# Changing a minibinder's side chains against an FDX-ACB domain

The target was the FDX-ACB domain of the phenylalanine--tRNA ligase beta subunit from Anaeromyxobacter dehalogenans.

Target sequence: PRLPAVLRDVAVVVEDAVTAAAVEALVREEPLVEAVILFDVYKGAPLPAGRKNLALAITYRAPDRTLTDAEADAAHGRIVARLRERVGAELR

Starting binder sequence: GEKFDAEAFMKDRVEIHAELFKENPKIIEAIKNGKIDLKDYVKELMKKSEKNDMKFLETEEDKKALKEDSPKHFDKMVEAFKKVLEQ

Computed backbone of the complex, before any changes:
């Protein structure tokens, strides 16, 4: 049986040229990520033209232990930082 | 300046969510294998998407319109996802 997962959602605003696939790939670079699902895309006011919001559901799981919320939050923070640095993502 | 049209907005969201669902083969497999119930998945998805969409609505009138209209599209969303599963 699998150990429990920790689930976190994140929404990021990126330029239109940034693909969902690129964002998902960056999320998957984090070792504790088991799955990432893009569940919503938003374009329109009040976002500026050329920007879109991507909403992601991320599943965190370790093979050898149950993650604490603090461990998942740390991984989530690293993902947010990576998205900001690599694709200019802004959090909503 | 056009008034927010929740019905038109939600019709677009059904199409958007069906297209996003196509891109999630592991979720599709889990539903086909009975590990995830389709209607439960759609209910949770619509709840999360509504919460996300609310961040972008500026008036309480628009937020109320979306909350009232969103549930009316549940059956259409389920049917759209069933069509994806048939592919």
């Amino acid at each position: 049986p699998r150990l429990p997962a920790v689930l976190r959602d994140v929404a990021v605003v990126v330029e239109d040229a940034v693909t969902a696939a690129a964002v998902e790939a960056l999320v998957r670079e984090e070792p504790l990520v088991e799955a990432v699902i893009l569940f919503d895309v938003y374009k329109g006011a009040p976002l500026p033209a050329g920007r879109k919001n991507l909403a992601l559901a991320i599943t965190y799981r370790a093979p050898d232990r149950t993650l604490t919320d603090a461990e998942a939050d740390a991984a989530h923070g690293r993902i947010v930082a990576r998205l900001r640095e690599r694709v200019g993502a802004e959090l909503r | 300046g056009e008034k927010f049209d929740a019905e038109a907005f939600m019709k677009d969201r059904v199409e958007i969510h069906a297209e996003l669902f196509k891109e999630n083969p592991k979720i599709i497999e889990a539903i086909k294998n009975g590990k995830i119930d389709l209607k439960d998945y759609v209910k949770e998805l619509m709840k999360k998407s509504e919460k996300n969409d609310m961040k972008f609505l500026e008036t309480e009138e628009d937020k109320k319109a979306l909350k009232e209209d969103s549930p009316k599209h549940f059956d259409k969303m389920v049917e759209a996802f069933k069509k994806v599963l048939e592919q």

All structures and outcomes here were computed, with each verdict resting on a score for the predicted interface and none on an experiment.

## Helix 3 and the target surface around Y42

The first trial made the change F56I in the binder's third helix, and it was predicted to improve binding. F56 had rested against target residues Y42, P46, L47, N53 and R92, and isoleucine kept all of these except R92. Elsewhere, binder K55 lost a hydrogen bond to the target's R92 backbone, and binder I27 lost contact with target I37. The gain may therefore reflect a better fit of the smaller, branched side chain. F56I became part of the baseline, the best design so far.

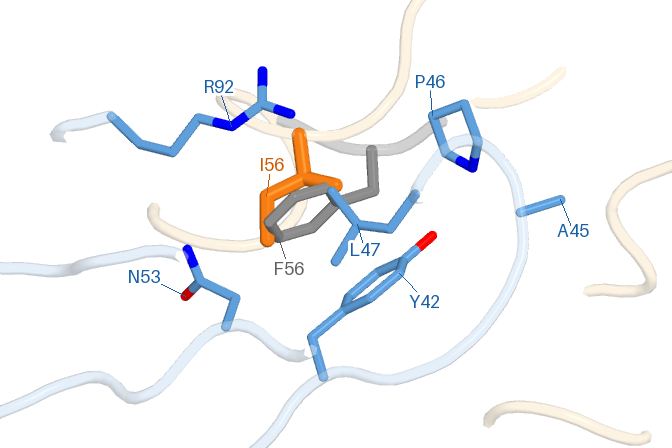
F56I is shown with the old side chain in gray, the new one in orange, and target residues Y42, A45, P46, L47, N53 and R92 in blue. Only one of the repeated predictions is pictured each time, with dashes for its possible hydrogen bonds; only those that persist from model to model count as bonds in the text.

Trial 2 combined G1S at the binder's N terminus with D53M in helix 3, and the pair was superior by the score. Serine only brushed the target loop around A45, where glycine had made no steady contact. Binder D53 had placed its negative charge near target D40, whereas methionine removed that charge and lay against target Y42. Binder I27 also regained target I37. Trading repulsion for nonpolar packing was a plausible explanation, although this trial alone could not separate the changes. Both were carried forward.

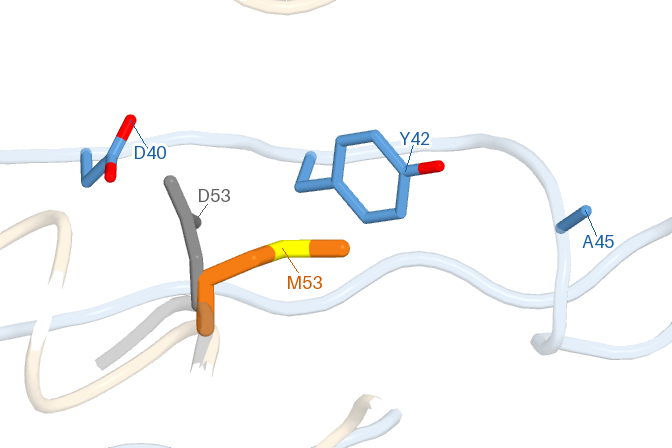
D53M is shown with target residues D40, Y42 and A45.

## The target's acidic residues D40 and D9

With R13K in helix 1, trial 3 left predicted binding unchanged. Arginine had formed a salt bridge with target D40 and a hydrogen bond to the backbone of target V41. Lysine reproduced both and also lay against D40, so either long, positive side chain seemed able to fill the role. The baseline kept R13.

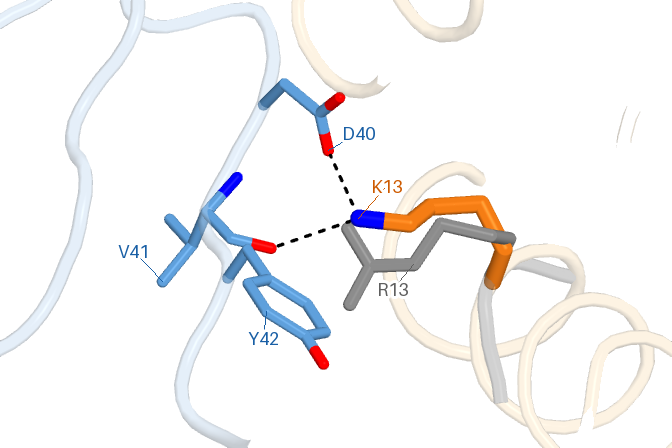
R13K appears beside target residues D40, V41 and Y42.

Trial 4 introduced K48E in helix 3, which was predicted to impair binding. Lysine had paired its charge with target D9 while leaning on target F39. Glutamate still reached F39, but it put a negative charge next to D9. Turning an attraction into a repulsion probably caused the loss, and K48 stayed.

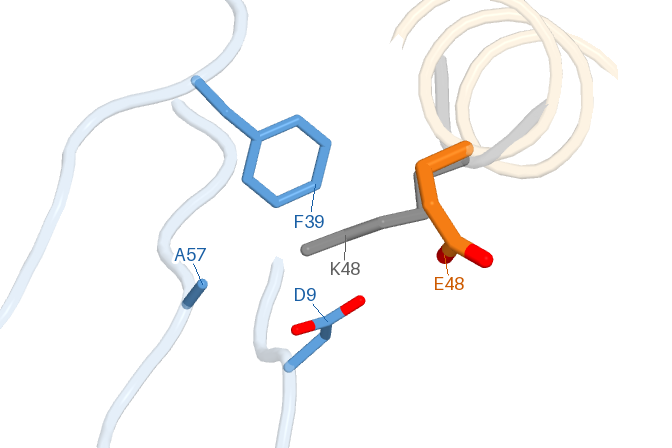
K48E is drawn with target residues D9, F39 and A57.

## The binder's N terminus and the target's Y42 to L47 segment

Trial 5 returned the binder's first residue to glycine with S1G, and the calculation showed no clear preference. The serine's faint contacts with the target loop disappeared at no evident cost. Because this variant still carried M53, it separated the changes of trial 2 and pointed to D53M as the source of that gain. The baseline retained S1.

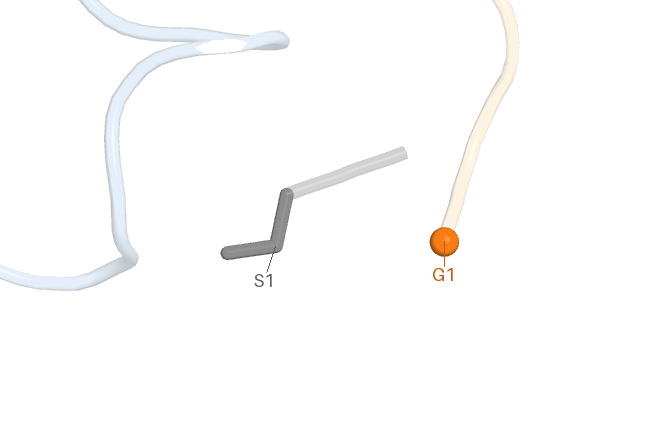
S1G is shown with the old binder laid onto the new pose and no target residue near enough to draw.

In trial 6, F9M in helix 1 was about equal to the baseline by the score. Methionine took over the phenylalanine's contact with target Y42, and binder N52 gained a hydrogen bond to target D40. An aromatic ring did not appear essential here when another sizeable nonpolar group replaced it. The change was not kept.

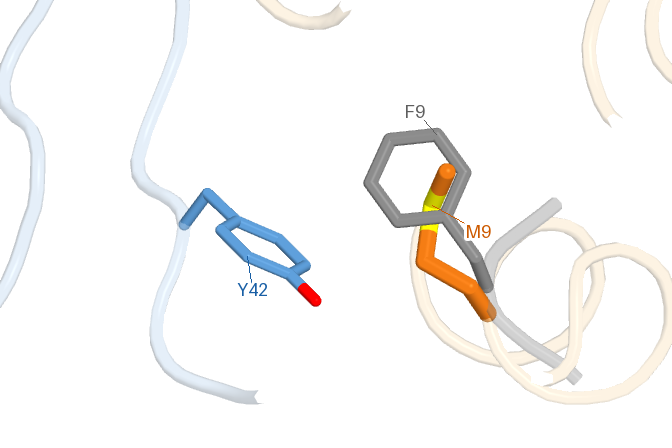
F9M is shown next to target Y42.

Trial 7 placed I56N in helix 3, and predicted binding was reduced. In the current baseline, I56 sat against target P46, L47 and N53. Asparagine retained only L47 from that group and formed a hydrogen bond with target R92. A polar group must give up bonds to water to enter an interface, which may be why the new bond did not repay the lost packing. I56 remained.

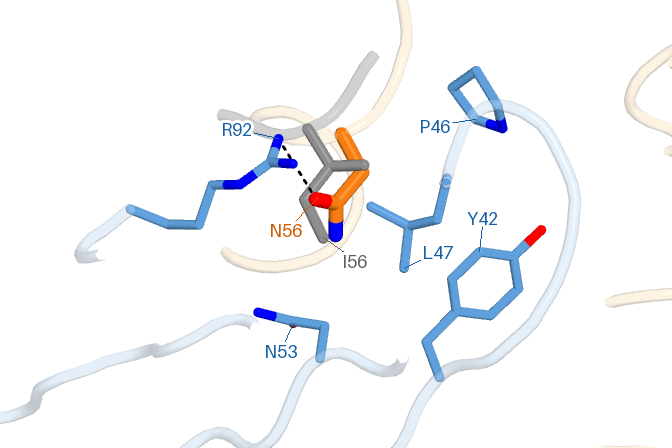
I56N is shown among target residues Y42, P46, L47, N53 and R92.

## The target strand around F39 and the loop at A45

Trial 8 tested L20F in helix 1, with essentially no effect on predicted binding. Like leucine, phenylalanine lay across target strand residues L38, F39, D40 and V41, although binder I27 lost its contact with target I37. The site accommodated the larger side chain but offered it no new partners, and the baseline kept L20.

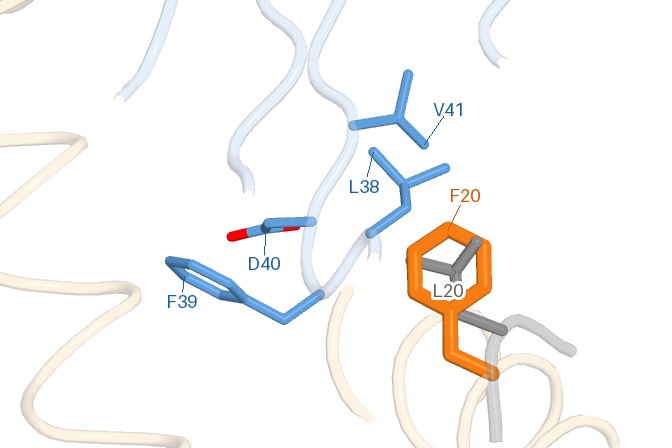
L20F is drawn with target residues L38, F39, D40 and V41.

K3H, made in the binder's N-terminal loop in trial 9, was neither favored nor disfavored by the calculation. Lysine had only grazed target A45, and histidine did the same. So slight a contact probably gave the charge and shape of the side chain little influence. K3 was retained.

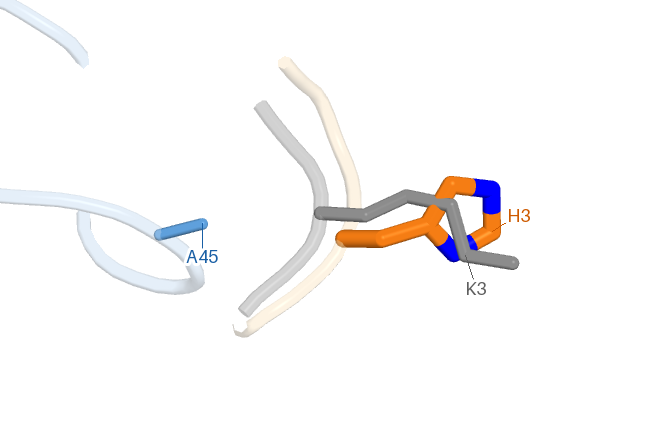
K3H appears with target A45.

Trial 10 made the change K48L in helix 3, and predicted binding was unchanged. Leucine preserved the contact with target F39 but could not form a salt bridge with target D9. Binder K51 formed one instead, and binder N52 came against target A11. A neighboring lysine may thus have covered for the missing charge, a reason to look beyond the changed residue when reading a model. The baseline stayed as it was.

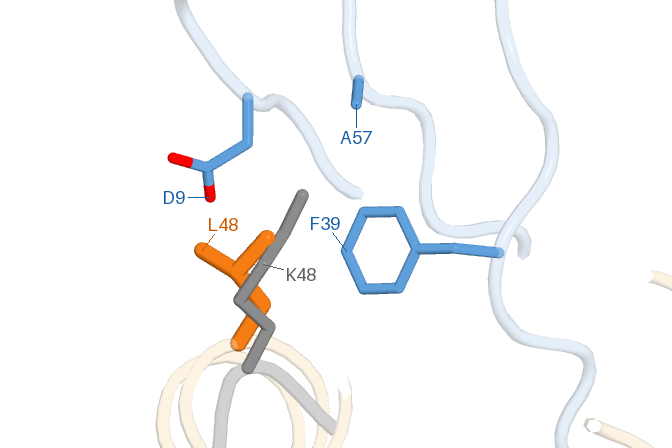
K48L is shown beside target residues D9, F39 and A57.

In trial 11, K3V in the N-terminal loop scored about level with the baseline. Valine, like lysine, merely skimmed target A45. Charged, aromatic and branched nonpolar side chains had now behaved alike there, suggesting that binder position 3 contributed little. The change was left out.

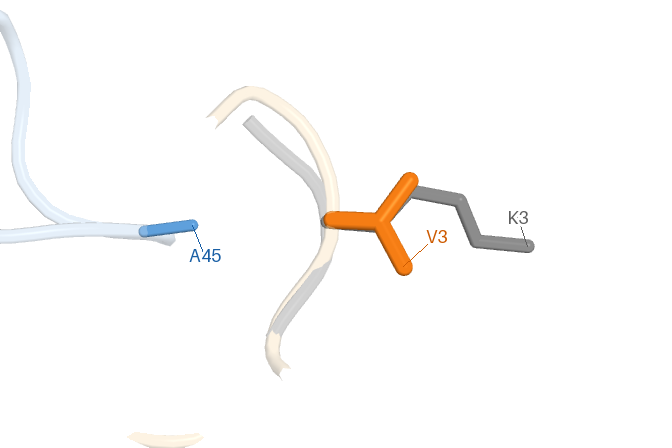
K3V is drawn alongside target A45.

Trial 12 put K48V into helix 3, and the calculation treated it as neutral. Valine touched target D9 and F39 without the lysine's salt bridge, and binder K51 again paired with D9. Binder N52 switched its hydrogen bond from target N53 to D9, while binder R13 added packing against target D40. Together with K48L and K48E, this suggested that the charge at position 48 could be removed more safely than reversed. K48 stayed in the baseline.

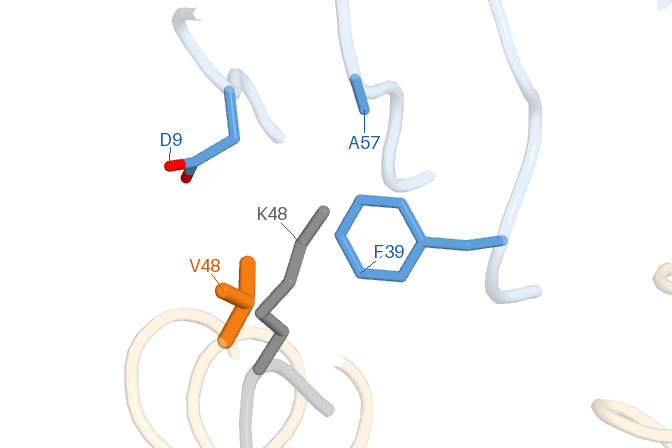
K48V appears with target residues D9, F39 and A57.

L20A in helix 1, the change in trial 13, was predicted to impair binding severely. Leucine had spanned the target strand from L38 to V41, whereas alanine made no steady contact with the target. Since phenylalanine had been tolerated, the likely requirement was enough nonpolar bulk to reach the strand, which a lone methyl group could not supply. L20 was kept.

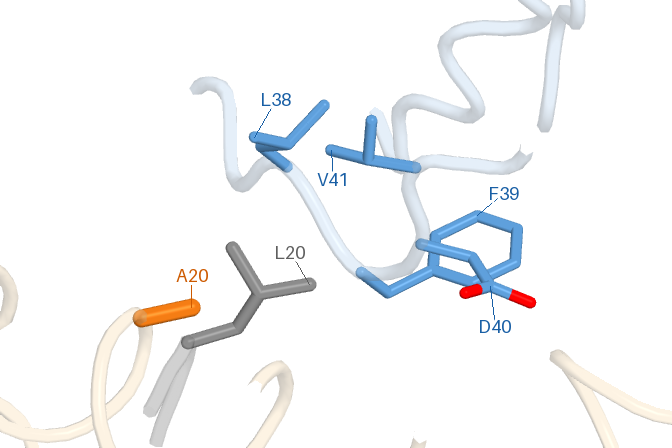
L20A is shown with target residues L38, F39, D40 and V41.

Trial 14 introduced F4D in the N-terminal loop and left predicted binding much as it was. Phenylalanine had made only glancing contact with target Y42 and A45, and aspartate made none that lasted. Binder N52 gained a hydrogen bond to target D40. Losing this large nonpolar residue probably mattered little because it had hardly engaged the target. The baseline retained F4.

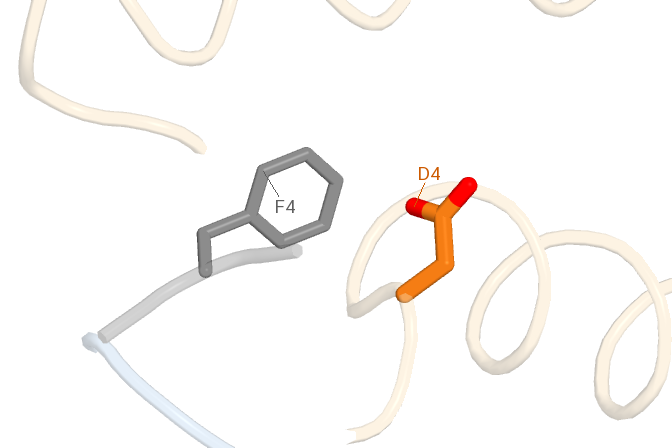
F4D is shown with the old binder superimposed on the new pose and no target residue within drawing range.

## Helices 3 and 4 of the binder

In trial 15, M77H in helix 4 was favored by the calculation. Neither methionine nor histidine made steady contact with the target, so the contacts did not explain the result. An indirect effect on the binder's own helices was possible but unproven. M77H joined the baseline alongside G1S, D53M and F56I.

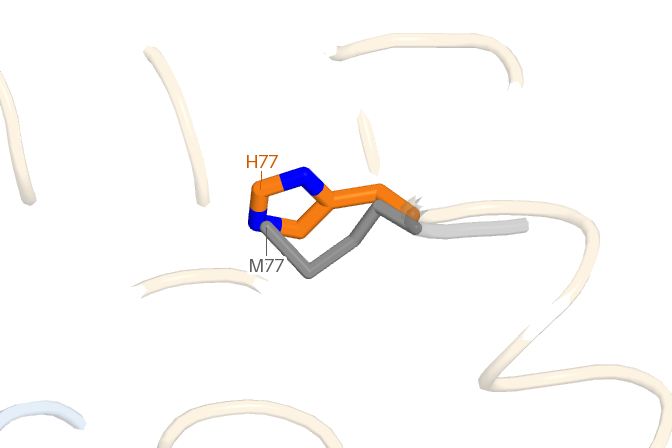
M77H is shown with no target residue close enough to be drawn.

Trial 16 paired K48F with I56E in helix 3, and the design was far inferior by the score. F48 kept contact with target F39 but lost the salt bridge to target D9. E56 touched target P46 and R92, forming a salt bridge with R92 and a hydrogen bond with target N53, but it lost target L47. Binder E58 also lost contact with target P46.

The outcome echoed I56N, where a new polar bond had also come with reduced predicted binding. K48F was never tested alone, however, so the loss could not be assigned to either change. Neither was kept.

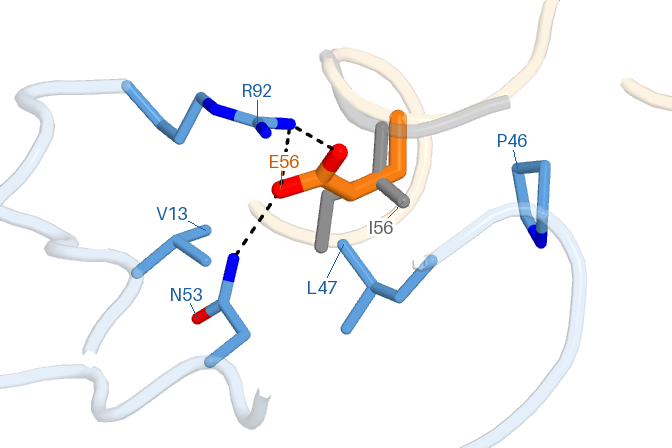
I56E is drawn among target residues V13, P46, L47, N53 and R92.

Predicted binding was unchanged by N52V, made in helix 3 in trial 17. Asparagine had formed a hydrogen bond with target N53, and valine instead settled against target A11 and F39. The new nonpolar contacts may have roughly offset the lost bond. N52 remained in the baseline.

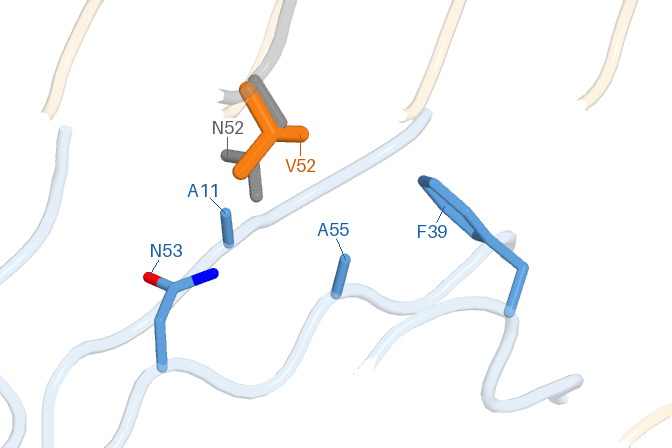
N52V appears with target residues A11, F39, N53 and A55.

Trial 18 combined S49D and M53I in helix 3, a pair disfavored by the calculation. Binder S49 had formed a hydrogen bond with target D40, and aspartate pressed a like charge against that residue instead. I53 preserved the methionine's contact with target Y42, while binder K48 lost its salt bridge to target D9. Repulsion at D40 was a plausible cause, consistent with the gain from D53M, but no variant isolated it from the altered shape at position 53. Both changes were dropped.

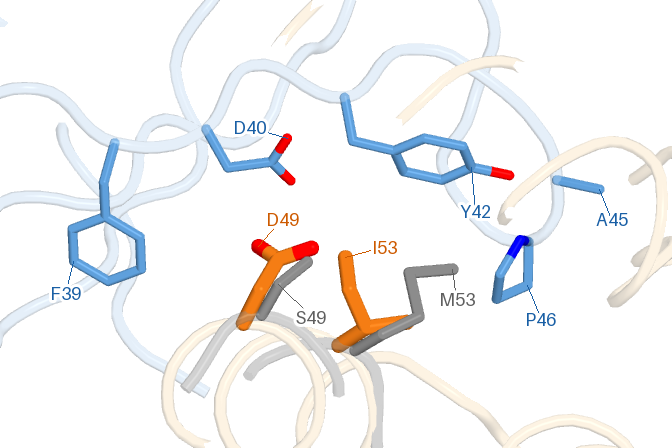
S49D and M53I are shown with target residues F39, D40, Y42, A45 and P46.

## The binder's N-terminal loop beside target A45

Trial 19 made the change E2H in the N-terminal loop, and it was roughly equivalent to the baseline by the score. Glutamate had scarcely reached target A45, while histidine rested against it more fully. That extra contact with a small side chain apparently added little, and E2 was retained.

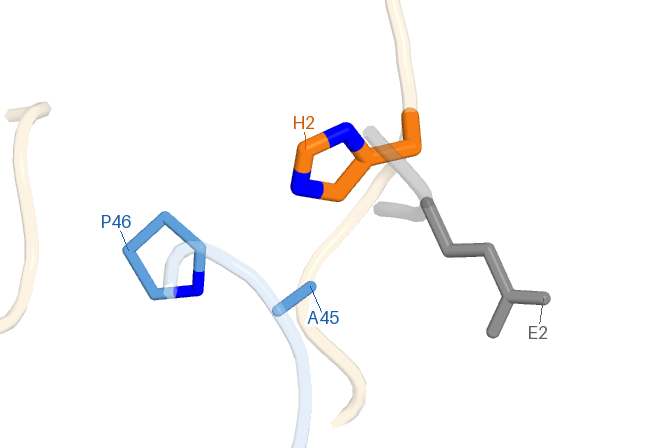
E2H is shown with target residues A45 and P46, with the old binder laid onto the new pose.

## The interface as a whole

The best design was the baseline established in trial 15, carrying G1S, D53M, F56I and M77H. Its predicted binding was greatly improved over the start, and its interface was modelled with confidence.

Final binder sequence: SEKFDAEAFMKDRVEIHAELFKENPKIIEAIKNGKIDLKDYVKELMKKSEKNMMKILETEEDKKALKEDSPKHFDKHVEAFKKVLEQ

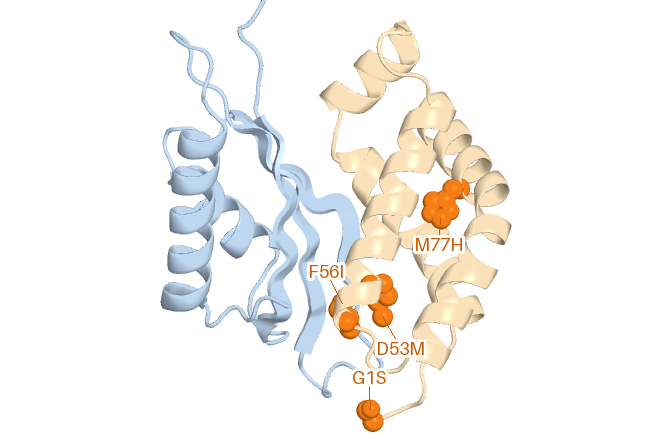
The final complex is shown with the target in pale blue, the binder in pale orange and the side chains that differ from the start as orange spheres.

The predictions favored a binder that covered the target's strand around F39 and the nearby loop with nonpolar side chains. Binder position 20 needed bulk, with leucine or phenylalanine serving and alanine faring far worse. Position 56 did best with isoleucine against target P46, L47 and N53. Methionine was preferred to aspartate at position 53, beside target Y42, and position 9 could meet the same tyrosine with phenylalanine or methionine. Binder I27 and L45 added contacts with target I37 and F39, respectively, but were never varied.

Around the target's acidic residues, the calculation favored positive or neutral partners. Target D40 was met by arginine or lysine at binder position 13 and by hydrogen bonds from binder H17 and S49. Target D9 paired with binder K48, or with K51 when position 48 held leucine or valine. Position 52 accepted asparagine or valine, the N-terminal changes made little difference, and histidine was preferred at position 77 for no reason visible in the contacts.

By these predictions, the things to avoid were a very small side chain at binder position 20, a polar one at position 56 even when it gained a hydrogen bond, and negative charge facing target D9 or D40.